Nanobody mutations against a bacterial DUF2625 domain-containing protein

Target, a bacterial DUF2625 domain-containing protein: MRPLDELINERESALPTLVEWAAAAGHRCEILPASDRCGDVLSALQVSTRSTLGTIAYSTGGVLVDGGYLRLLGSGHPRLPRDIVGWNNGRSSDFLLIADDAVGGFFALNGGALGDDTGSVYYLAPDTLGWEPLEIGYSDFVQWSLSENLDDFYASLRWPGWQAEVQHLATDQGFSFYPFLWTKEGSVEHSSRKAVSVSELYALHADPGSTASRQS

Starting nanobody binder, numbered sequentially like the target: QVQLAESGGGLVQAGGSLRLSCAASGRDDESDNFGWFRQAPGKERDFVAGILDDFPFPYYADSVKGRFTITRDNYKNTLYLQMDSLKPEDTAVYYCKGFVGQESIALGDSVWGQGTLVTVSS

Predicted complex (target, then binder):
């Protein structure tokens, strides 16, 4: 493992670029301060702060988008109490969970397990339960998640009044829908919804030991 | 400048294993990416495996996934390539390289060393 002082690339950091993107996003984006665990998180990832991933993991506690509807994991913070390393422990192999949303979707950076396109971001969609390639890398994913294109991406996964409901949702929770969104009868318009932990949602949606959740 | 020396090549039967080493000497404070490349006779130099600074997993070429493993020993400042289940088509001169930025996948204007020959007989 490279020592932490080599991972903190002092000549070049992606932090100014991230700050510029956040400023352009305005109220849509909230960057949380880094936690005391930021060094441990960066060391565990073995990426440098020259990269966007290293910068978010080391220099932020995470990024909240649209009032916390979308959560990009960083080093942790009281308002996003999961760090990117701790969250992945026991949940991923040959991919890295990097973000999740209020409707039980999960974003991952592919290390080889999700498809042949190593380095691409995939989305585990709550309405298909499939890992879907976004065909972009982590840096482009962050920039895209702070853009107006996010509205189009979530158009079918948002409902009237979602903003107010998300304000009352903790960042370690998401909505479980009944009937489930992946069923013929399920939809954000018609299904009831209840806040549950993201741990429960991930287990339900990404269960590698349950073949029922992968039926199409 | 970093001096990289490849070793561990040799002749091996198909199905066999070899471990390549890449010892770094001199200053390597500017290289954030490390990789193995190979060149078969008459062919272009191809990427084999890499450890990149923007990605927490090793990269592998499709032709070597599941058979080759790249590791780095920072204590020894050494990059390794464990090659298992070797095939005749793995026969090539193998090179290691430390680099900055996007050179990890591109075979740009970088200086290459002598490499280490791996020959896999059927």
């Amino acid at each position: 493992m490279r020592p932490l002082d080599e991972l903190i690339n002092e000549r070049e950091s992606a932090l100014p670029t991230l700050v510029e993107w956040a400023a352009a996003a305005g109220h849509r984006c909230e960057i949380l301060p880094a936690s005391d665990r930021c060094g441990d998180v960066l060391s565990a990832l073995q990426v440098s702060t020259r990269s966007t991933l290293g910068t978010i993991a080391y220099s932020t506690g995470g990024v909240l988008v649209d009032g916390g509807y979308l959560r990009l994991l960083g080093s942790g913070h009281p308002r996003l109490p999961r760090d990117i390393v701790g969250w992945n422990n026991g949940r991923s192999s040959d991919f890295l969970l990097i973000a999740d949303d209020a409707v039980g979707g999960f974003f991952a950076l592919n290390g080889g397990a999700l498809g042949d396109d190593t380095g691409s971001v995939y989305y585990l969609a709550p309405d298909t339960l499939g890992w879907e390639p976004l065909e972009i890398g982590y840096s482009d994913f962050v920039q895209w998640s702070l853009s107006e294109n996010l509205d189009d991406f979530y158009a079918s996964l948002r409902w009237p009044g979602w903003q107010a409901e998300v304000q009352h949702l903790a960042t370690d929770q998401g909505f479980s829908f009944y009937p489930f969104l992946w069923t013929k009868e399920g939809s954000v318009e018609h299904s009831s919804r209840k806040a549950v932990s993201v741990s429960e949602l991930y287990a339900l949606h990404a269960d590698p030991g349950s073949t029922a959740s992968r039926q199409s | 400048q970093v001096q990289l020396a490849e070793s561990g090549g040799g002749l091996v039967q198909a199905g066999g294993s070899l471990r390549l080493s890449c010892a770094a000497s001199g200053r390597d404070d500017e290289s954030d990416n490390f990789g193995w490349f190979r060149q078969a006779p008459g062919k272009e130099r191809d990427f084999v495996a890499g450890i990149l600074d923007d990605f927490p997993f090793p990269y592998y070429a499709d032709s070597v996934k599941g058979r080759f493993t790249i590791t780095r020993d920072n204590y020894k400042n050494t990059l390794y390539l464990q090659m298992d289940s070797l095939k005749p088509e793995d026969t090539a001169v193998y090179y290691c390289k430390g680099f900055v930025g996007q050179e990890s996948i591109a075979l740009g204007d970088s200086v290459w060393g002598q490499g280490t020959l791996v020959t896999v007989s059927s």

All structures here are computed, not measured, so every effect on binding is a prediction.

Is binding gained or reduced with Phe55→Val and Tyr59→Lys in the binder's CDR2? Phe55 rests against target Leu109, Asn110, Gly111, Thr118 and Gly119, and Tyr59 against Thr118.

Prediction: Gained, and this design becomes the parent. Val55 keeps only Gly119 and Lys59 has no lasting contact, while binder Phe57 adds target Asn110. A smaller neighbor may let Phe57 settle, though neither mutation is tested alone.

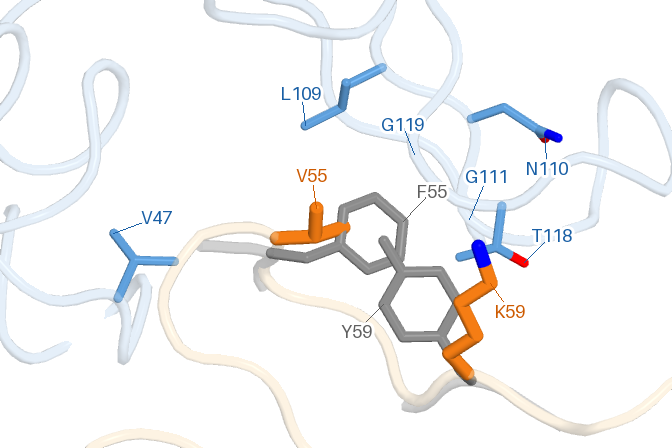
Phe55→Val and Tyr59→Lys appear near target Thr118 and Gly119, with old side chains gray, new ones orange and target residues blue. These views use one predicted model apiece and draw its polar contacts as dashes; only those that persist from model to model count as bonds in the text.

Estimate whether Asp54→Pro, Phe57→Ile and Pro58→Arg improve, impair or maintain binding. Phe57 lies against target Asp94, Phe95, Leu96, Asn110 and Gly111; the other two only graze the target.

Prediction: They likely impair it greatly, and the parent stays. No reliable complex emerges. Losing the broad ring or moving a proline within CDR2 could be responsible.

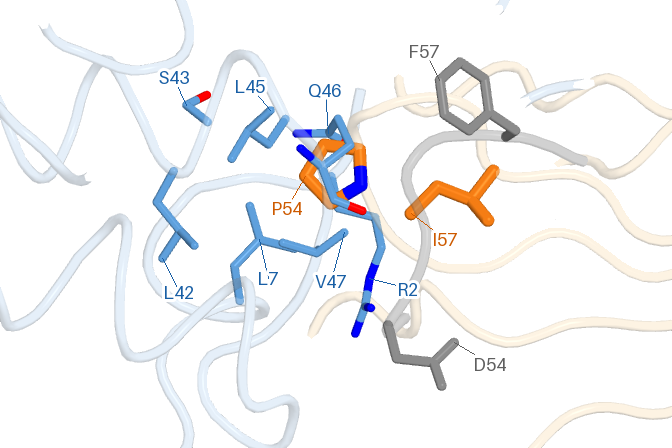
Phe57→Ile and Asp54→Pro are overlaid on the parent's pose near target Leu45 and Val47.

What consequence do Ser31→Trp, Asp53→Val and Asp54→Ile have for binding? Asp53 hydrogen-bonds to target Ser48, including backbone to backbone, while Ser31 and Asp54 make glancing contacts.

Prediction: Binding becomes much weaker, with no dependable pose. Valine's side chain cannot hydrogen-bond, which may contribute.

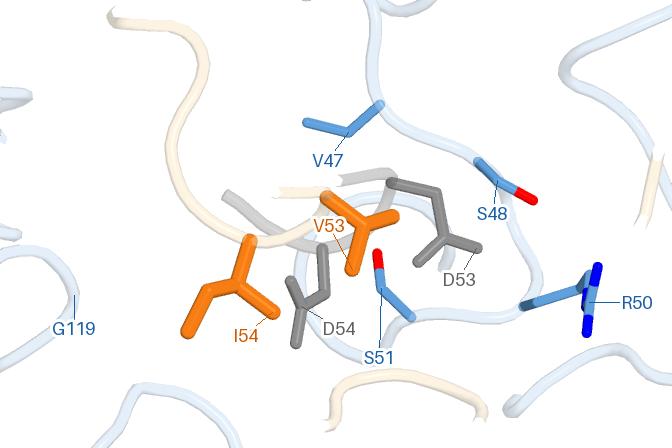
Asp53→Val and Asp54→Ile are shown with target Ser48 and Arg50.

Would Asp32→Leu and Asp53→Trp hurt how this binder sticks? Asp32, in CDR1, forms salt bridges with target Arg2 and Arg50, and Asp53 holds Ser48.

Prediction: Yes, they are expected to hurt. The binder shifts, Leu32 loses steady contact, and Trp53 leans on target Arg50 and Ser51. Binder Asp29 and Glu30 take over at Arg50 and Ser48, suggesting that this patch prefers acidic partners.

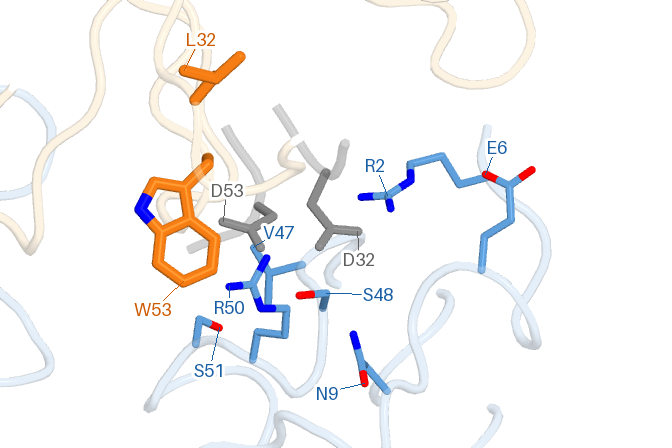
Asp53→Trp and Asp32→Leu are shown with target Arg2, Ser48 and Arg50.

Is binding gained or reduced with Asp54→Tyr, Val55→Leu and Ser104→Gly? Asp54 brushes target Val47, Ser51 and Leu53, Val55 touches Gly119, and Ser104 in CDR3 has no regular partner.

Prediction: Gained, by a wide margin, making this the new parent. The mutated positions keep the same contacts. Elsewhere, binder Asp53 gains a salt bridge to target Arg50, Phe57 reaches Leu109, and Lys59 meets Thr118. Target Arg2 loses its bonds to binder Asp32 but also its unfavorable closeness to binder Arg72. CDR2 may sit better, though no single mutation can be credited.

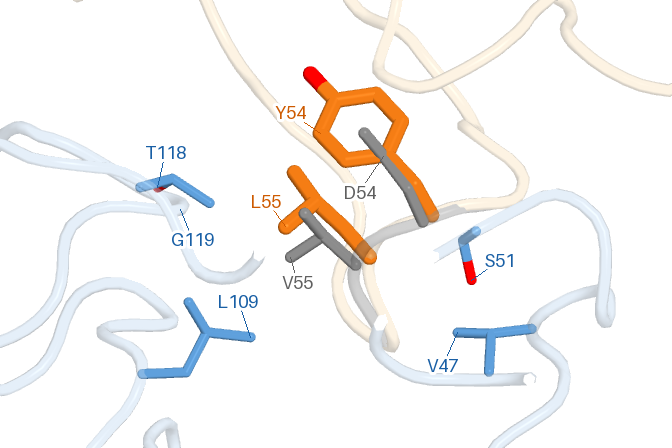
Val55→Leu and Asp54→Tyr are shown with target Val47, Ser51 and Gly119.

Estimate whether Phe57→Leu, Val100→Asn and Glu103→Asn improve, impair or maintain binding. Phe57 covers target residues 94–96 and 109–111, Val100 grazes Arg50, and Glu103 hydrogen-bonds to Thr52.

Prediction: They likely impair it severely. The binder finds no convincing placement, perhaps because two well-connected side chains change together.

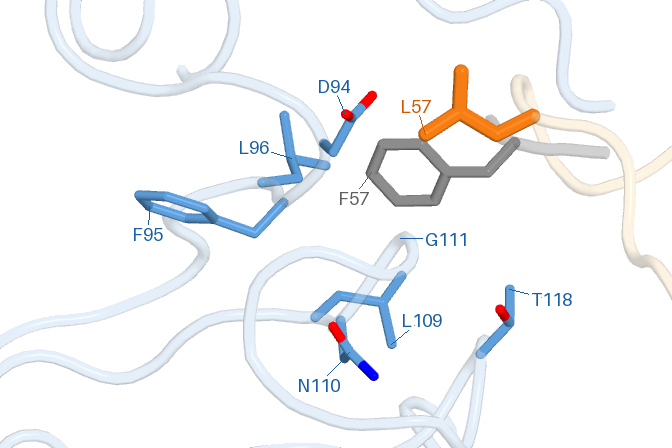
Phe57→Leu is overlaid on the parent's pose near target Phe95, Leu96 and Leu109.

What consequence do Lys59→Tyr and Val100→Tyr have for binding? Lys59 rests on target Thr118, and Val100 skims Arg50.

Prediction: Binding becomes much weaker. Tyr59 keeps Thr118, and Tyr100 lies against target Arg11 and Arg50. Binder Arg72 again nears target Arg2, but another like-charge pairing disappears, so the contacts do not readily explain the drop.

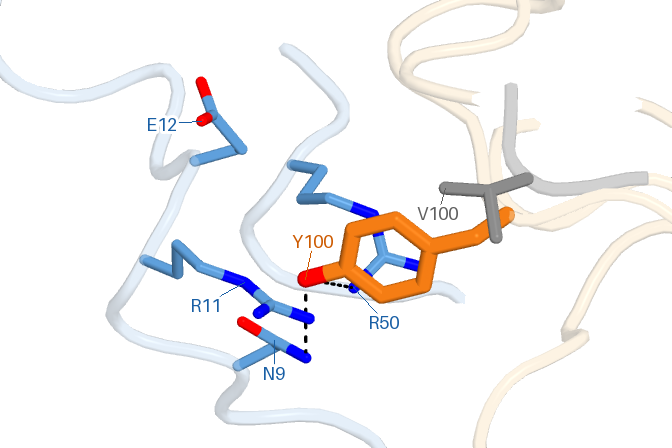
Val100→Tyr is shown with target Arg11 and Arg50.

Would Asp32→Ser, Asp53→Leu and Gln102→Gly hurt binding? Both aspartates form salt bridges with target Arg50, and Gln102 lies against it.

Prediction: Yes, badly, and the pose is uncertain. Arg50 probably suffers from losing three partners, two of which offset its charge.

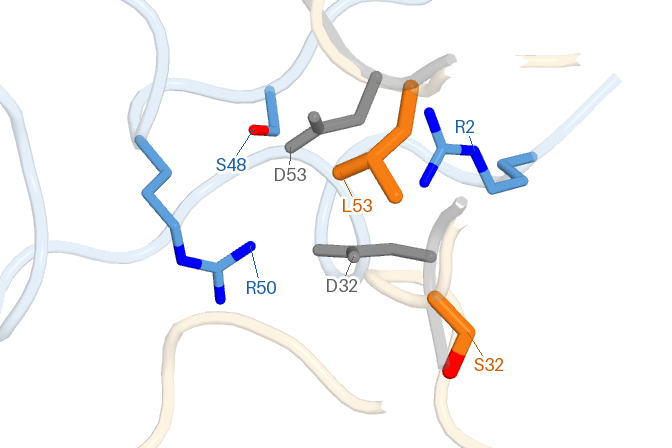
Asp53→Leu and Asp32→Ser are overlaid on the parent's pose near target Ser48 and Arg50.

Is binding gained or reduced with Pro56→Val, Val100→Tyr and Gly101→Trp? Pro56 nestles against target Leu45, Val47, Leu53 and Leu109; the other two brush Arg50.

Prediction: Sharply reduced, without a trustworthy complex. Valine is hydrophobic but lacks proline's backbone constraint, and two new rings may crowd CDR3.

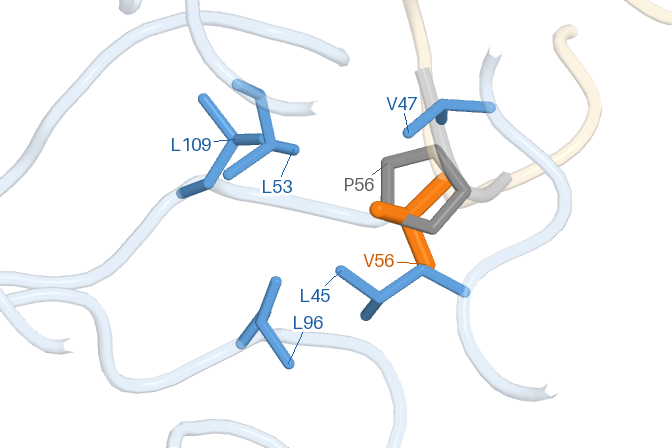
Pro56→Val is shown with target Leu45, Val47, Leu53 and Leu109.

Estimate whether Asp32→Ile and Asp53→Glu improve, impair or maintain binding. Both aspartates pair with target Arg50, and Asp53 also bonds to Ser48.

Prediction: They likely impair it greatly. Glu53 keeps the salt bridge and hydrogen bonds, but Ile32 has no stable contact. In CDR3, Gln102 leaves target Arg50 and Glu103 trades Thr52 for Gly137 and Tyr138. The lost charge or the longer acid may unsettle this network.

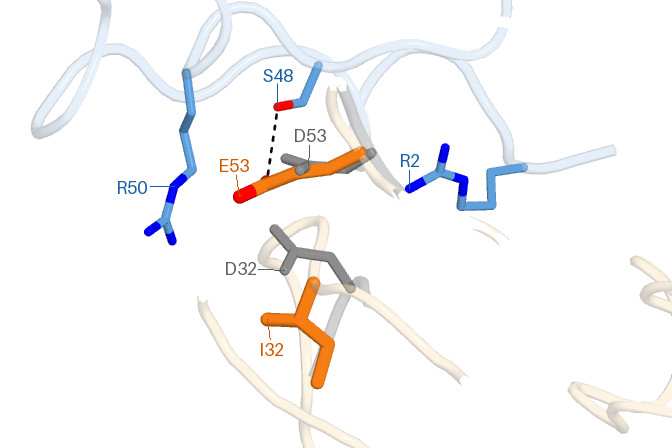
Asp53→Glu and Asp32→Ile are shown with target Ser48 and Arg50.

What consequence do Asp32→Glu, Phe57→Leu and Leu107→Lys have for binding? Asp32 pairs with target Arg50, Leu107 grazes it, and Phe57 covers the patch around Leu96.

Prediction: Binding becomes far weaker, and no clear pose forms. Glutamate preserves the charge, but the ring is gone and lysine may repel Arg50.

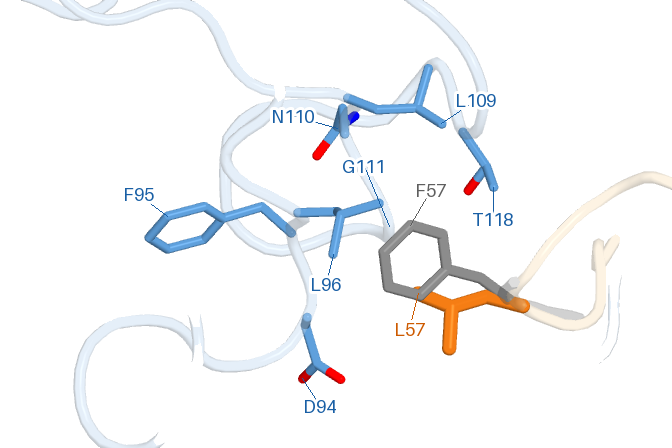
Phe57→Leu is overlaid on the parent's pose near target Asp94, Phe95 and Leu96.

Would Asp53→Thr and Glu103→Gln hurt binding? Asp53 engages target Ser48 and Arg50, while Glu103 touches Ser51 and Ser139 and hydrogen-bonds to Thr52.

Prediction: Yes, considerably. Thr53 retains the backbone bond and packing at Ser48 but loses the other hydrogen bond and the salt bridge. Gln103 keeps only Ser51. Neutral side chains of similar size appear to be poor substitutes for this pair of acids.

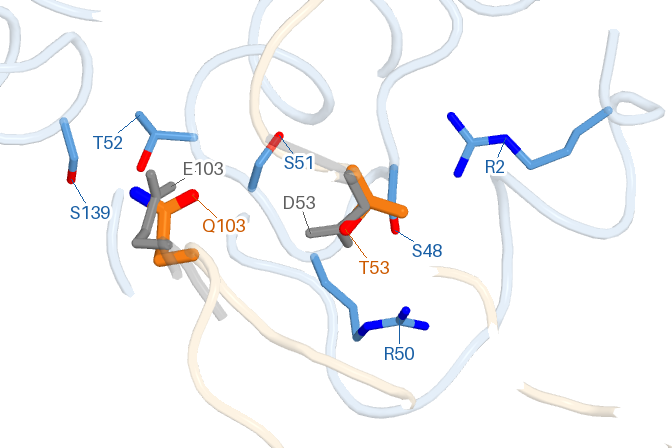
Asp53→Thr and Glu103→Gln are shown with target Ser48, Arg50, Ser51 and Thr52.

Is binding gained or reduced with Phe57→Leu and Gly101→Tyr? Phe57 spans target residues 94–96 and 109–111, and Gly101 skims Arg50.

Prediction: Greatly reduced, with no reliable placement. Leucine may not replace a flat ring's surface, although tyrosine could also strain CDR3.

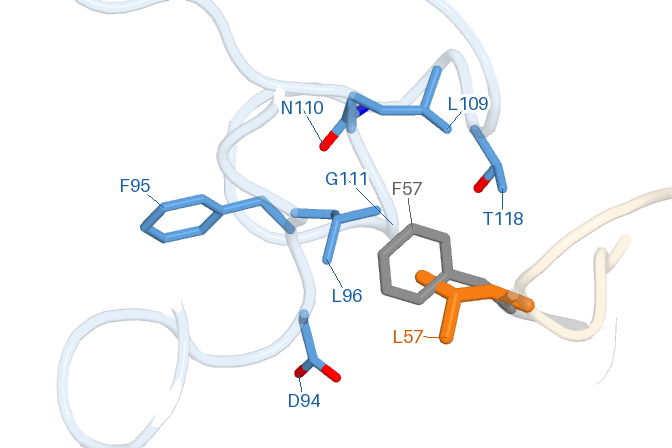
Phe57→Leu is overlaid on the parent's pose near target Leu109, Asn110 and Gly111.

Estimate whether Leu55→Ser and Phe57→Val improve, impair or maintain binding. Leu55 touches target Gly119, beside Phe57's patch around Leu109.

Prediction: They likely impair it severely, leaving the pose unresolved. Shrinking both side chains probably removes too much nonpolar surface.

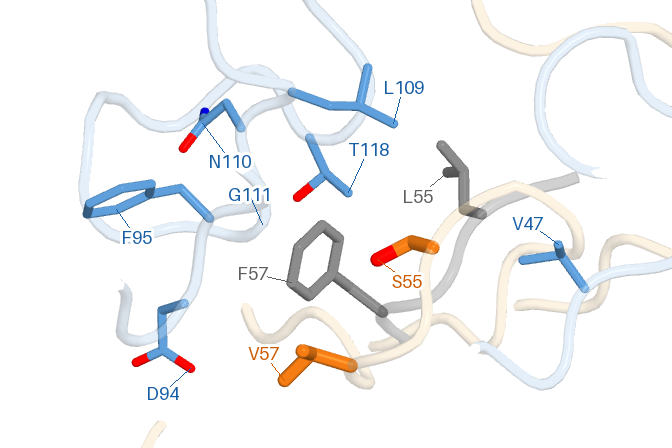
Phe57→Val and Leu55→Ser are shown with target Phe95, Leu109 and Thr118.

What consequence do Asp53→Leu, Pro56→Gly and Gln102→Gly have for binding? Asp53 and Gln102 meet target Arg50, and Pro56 sits in the hydrophobic cluster around Val47.

Prediction: Binding becomes much weaker, with no credible complex. A salt bridge is no longer possible at position 53, and the glycines may loosen both loops.

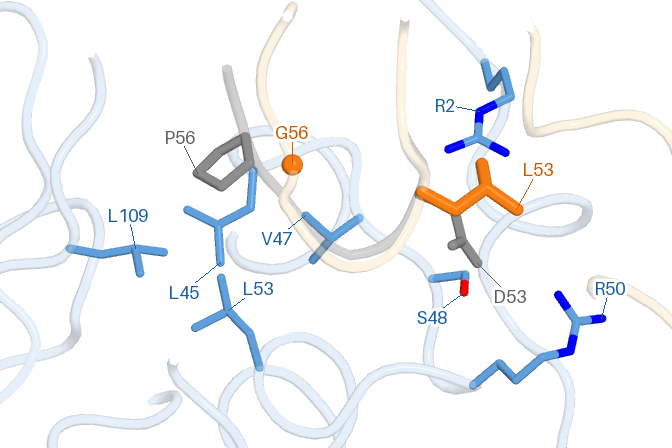
Asp53→Leu and Pro56→Gly are overlaid on the parent's pose near target Val47, Ser48 and Arg50.

Would Asp53→Ile and Phe57→Ile hurt binding? Asp53 holds target Ser48 and Arg50, and Phe57 lies against Phe95, Leu96 and their neighbors.

Prediction: Yes, severely, and no firm pose appears. Isoleucine offers neither charge nor a ring, so CDR2 plausibly loses two anchors.

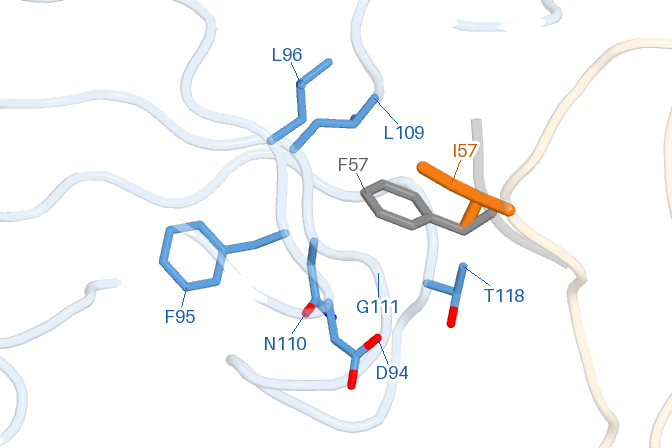
Phe57→Ile is overlaid on the parent's pose near target Phe95, Leu96 and Leu109.

Is binding gained or reduced with Tyr54→Arg and Phe57→Tyr? Tyr54 lightly touches target Val47, Ser51 and Leu53, while Phe57 covers the patch around Leu96 and Leu109.

Prediction: Greatly reduced, with the placement uncertain. The ring survives, but its added hydroxyl may not fit, or the arginine may be unwelcome near target Arg50.

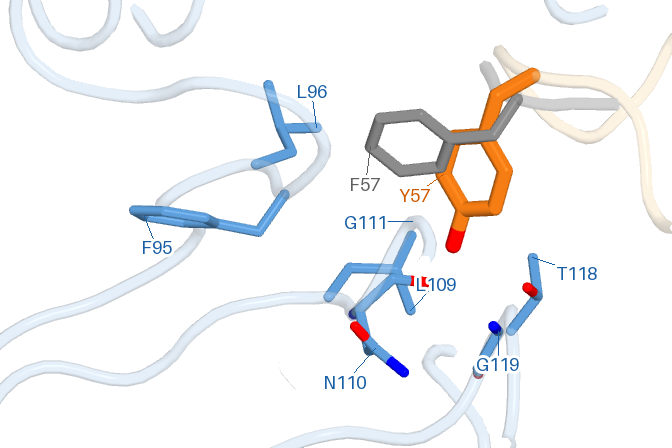
Phe57→Tyr is overlaid on the parent's pose near target Leu96, Leu109 and Gly111.

Estimate whether Pro56→Leu, Lys59→Gly and Gln102→Thr improve, impair or maintain binding. Pro56 contacts the target's Val47 cluster, Lys59 its Thr118, and Gln102 its Arg50.

Prediction: They likely impair it greatly, and no dependable complex forms. Proline's compact, rigid shape may matter more than hydrophobicity alone, though the other mutations could share the blame.

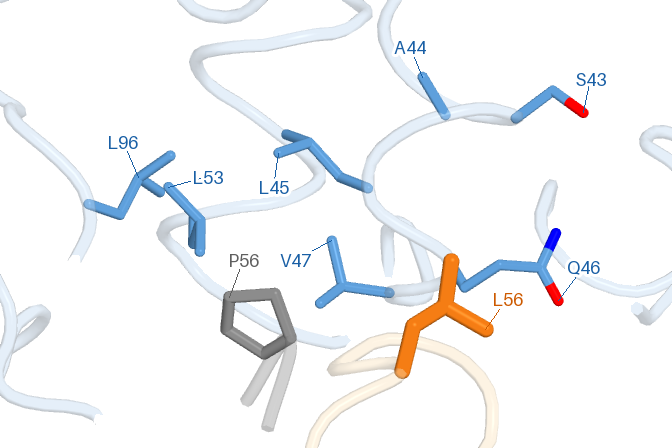
Pro56→Leu is overlaid on the parent's pose near target Leu45, Val47 and Leu53.

The best design overall is the fifth, carrying Asp54→Tyr, Phe55→Leu, Tyr59→Lys and Ser104→Gly. It is predicted to bind far better than the start, with a confidently modeled interface.

Final binder: QVQLAESGGGLVQAGGSLRLSCAASGRDDESDNFGWFRQAPGKERDFVAGILDYLPFPKYADSVKGRFTITRDNYKNTLYLQMDSLKPEDTAVYYCKGFVGQEGIALGDSVWGQGTLVTVSS

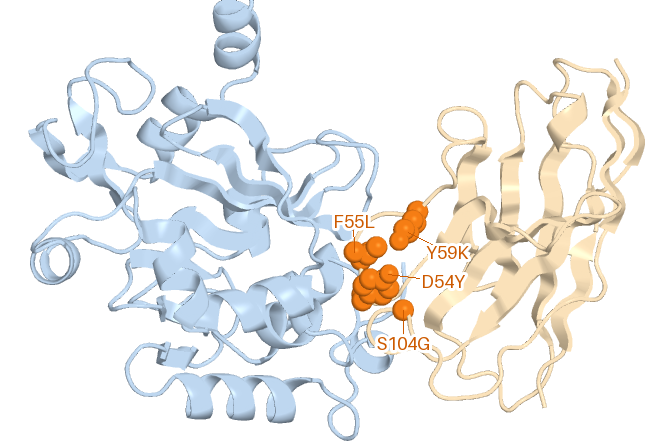
The final complex shows the target in pale blue and the binder in pale orange, with side chains that differ from the start as orange spheres.

Against this target, the predictions favor a CDR2 with rigid, nonpolar Pro56 against target Leu45, Val47, Leu53 and Leu109, and aromatic Phe57 across target residues 94–96 and 109–111. Beside them, they favor a medium aliphatic residue at binder position 55, with Tyr54 and Lys59. They also favor acids: binder Asp32 and Asp53 for target Arg50, Asp53 for Ser48, and Glu103 for Thr52, with Gln102 resting on Arg50.

The predictions argue against neutralizing those acids, replacing Pro56 or Phe57, or placing large rings at binder positions 100 and 101. Because every design combines mutations, these preferences are inferred from recurring patterns, not from isolated changes.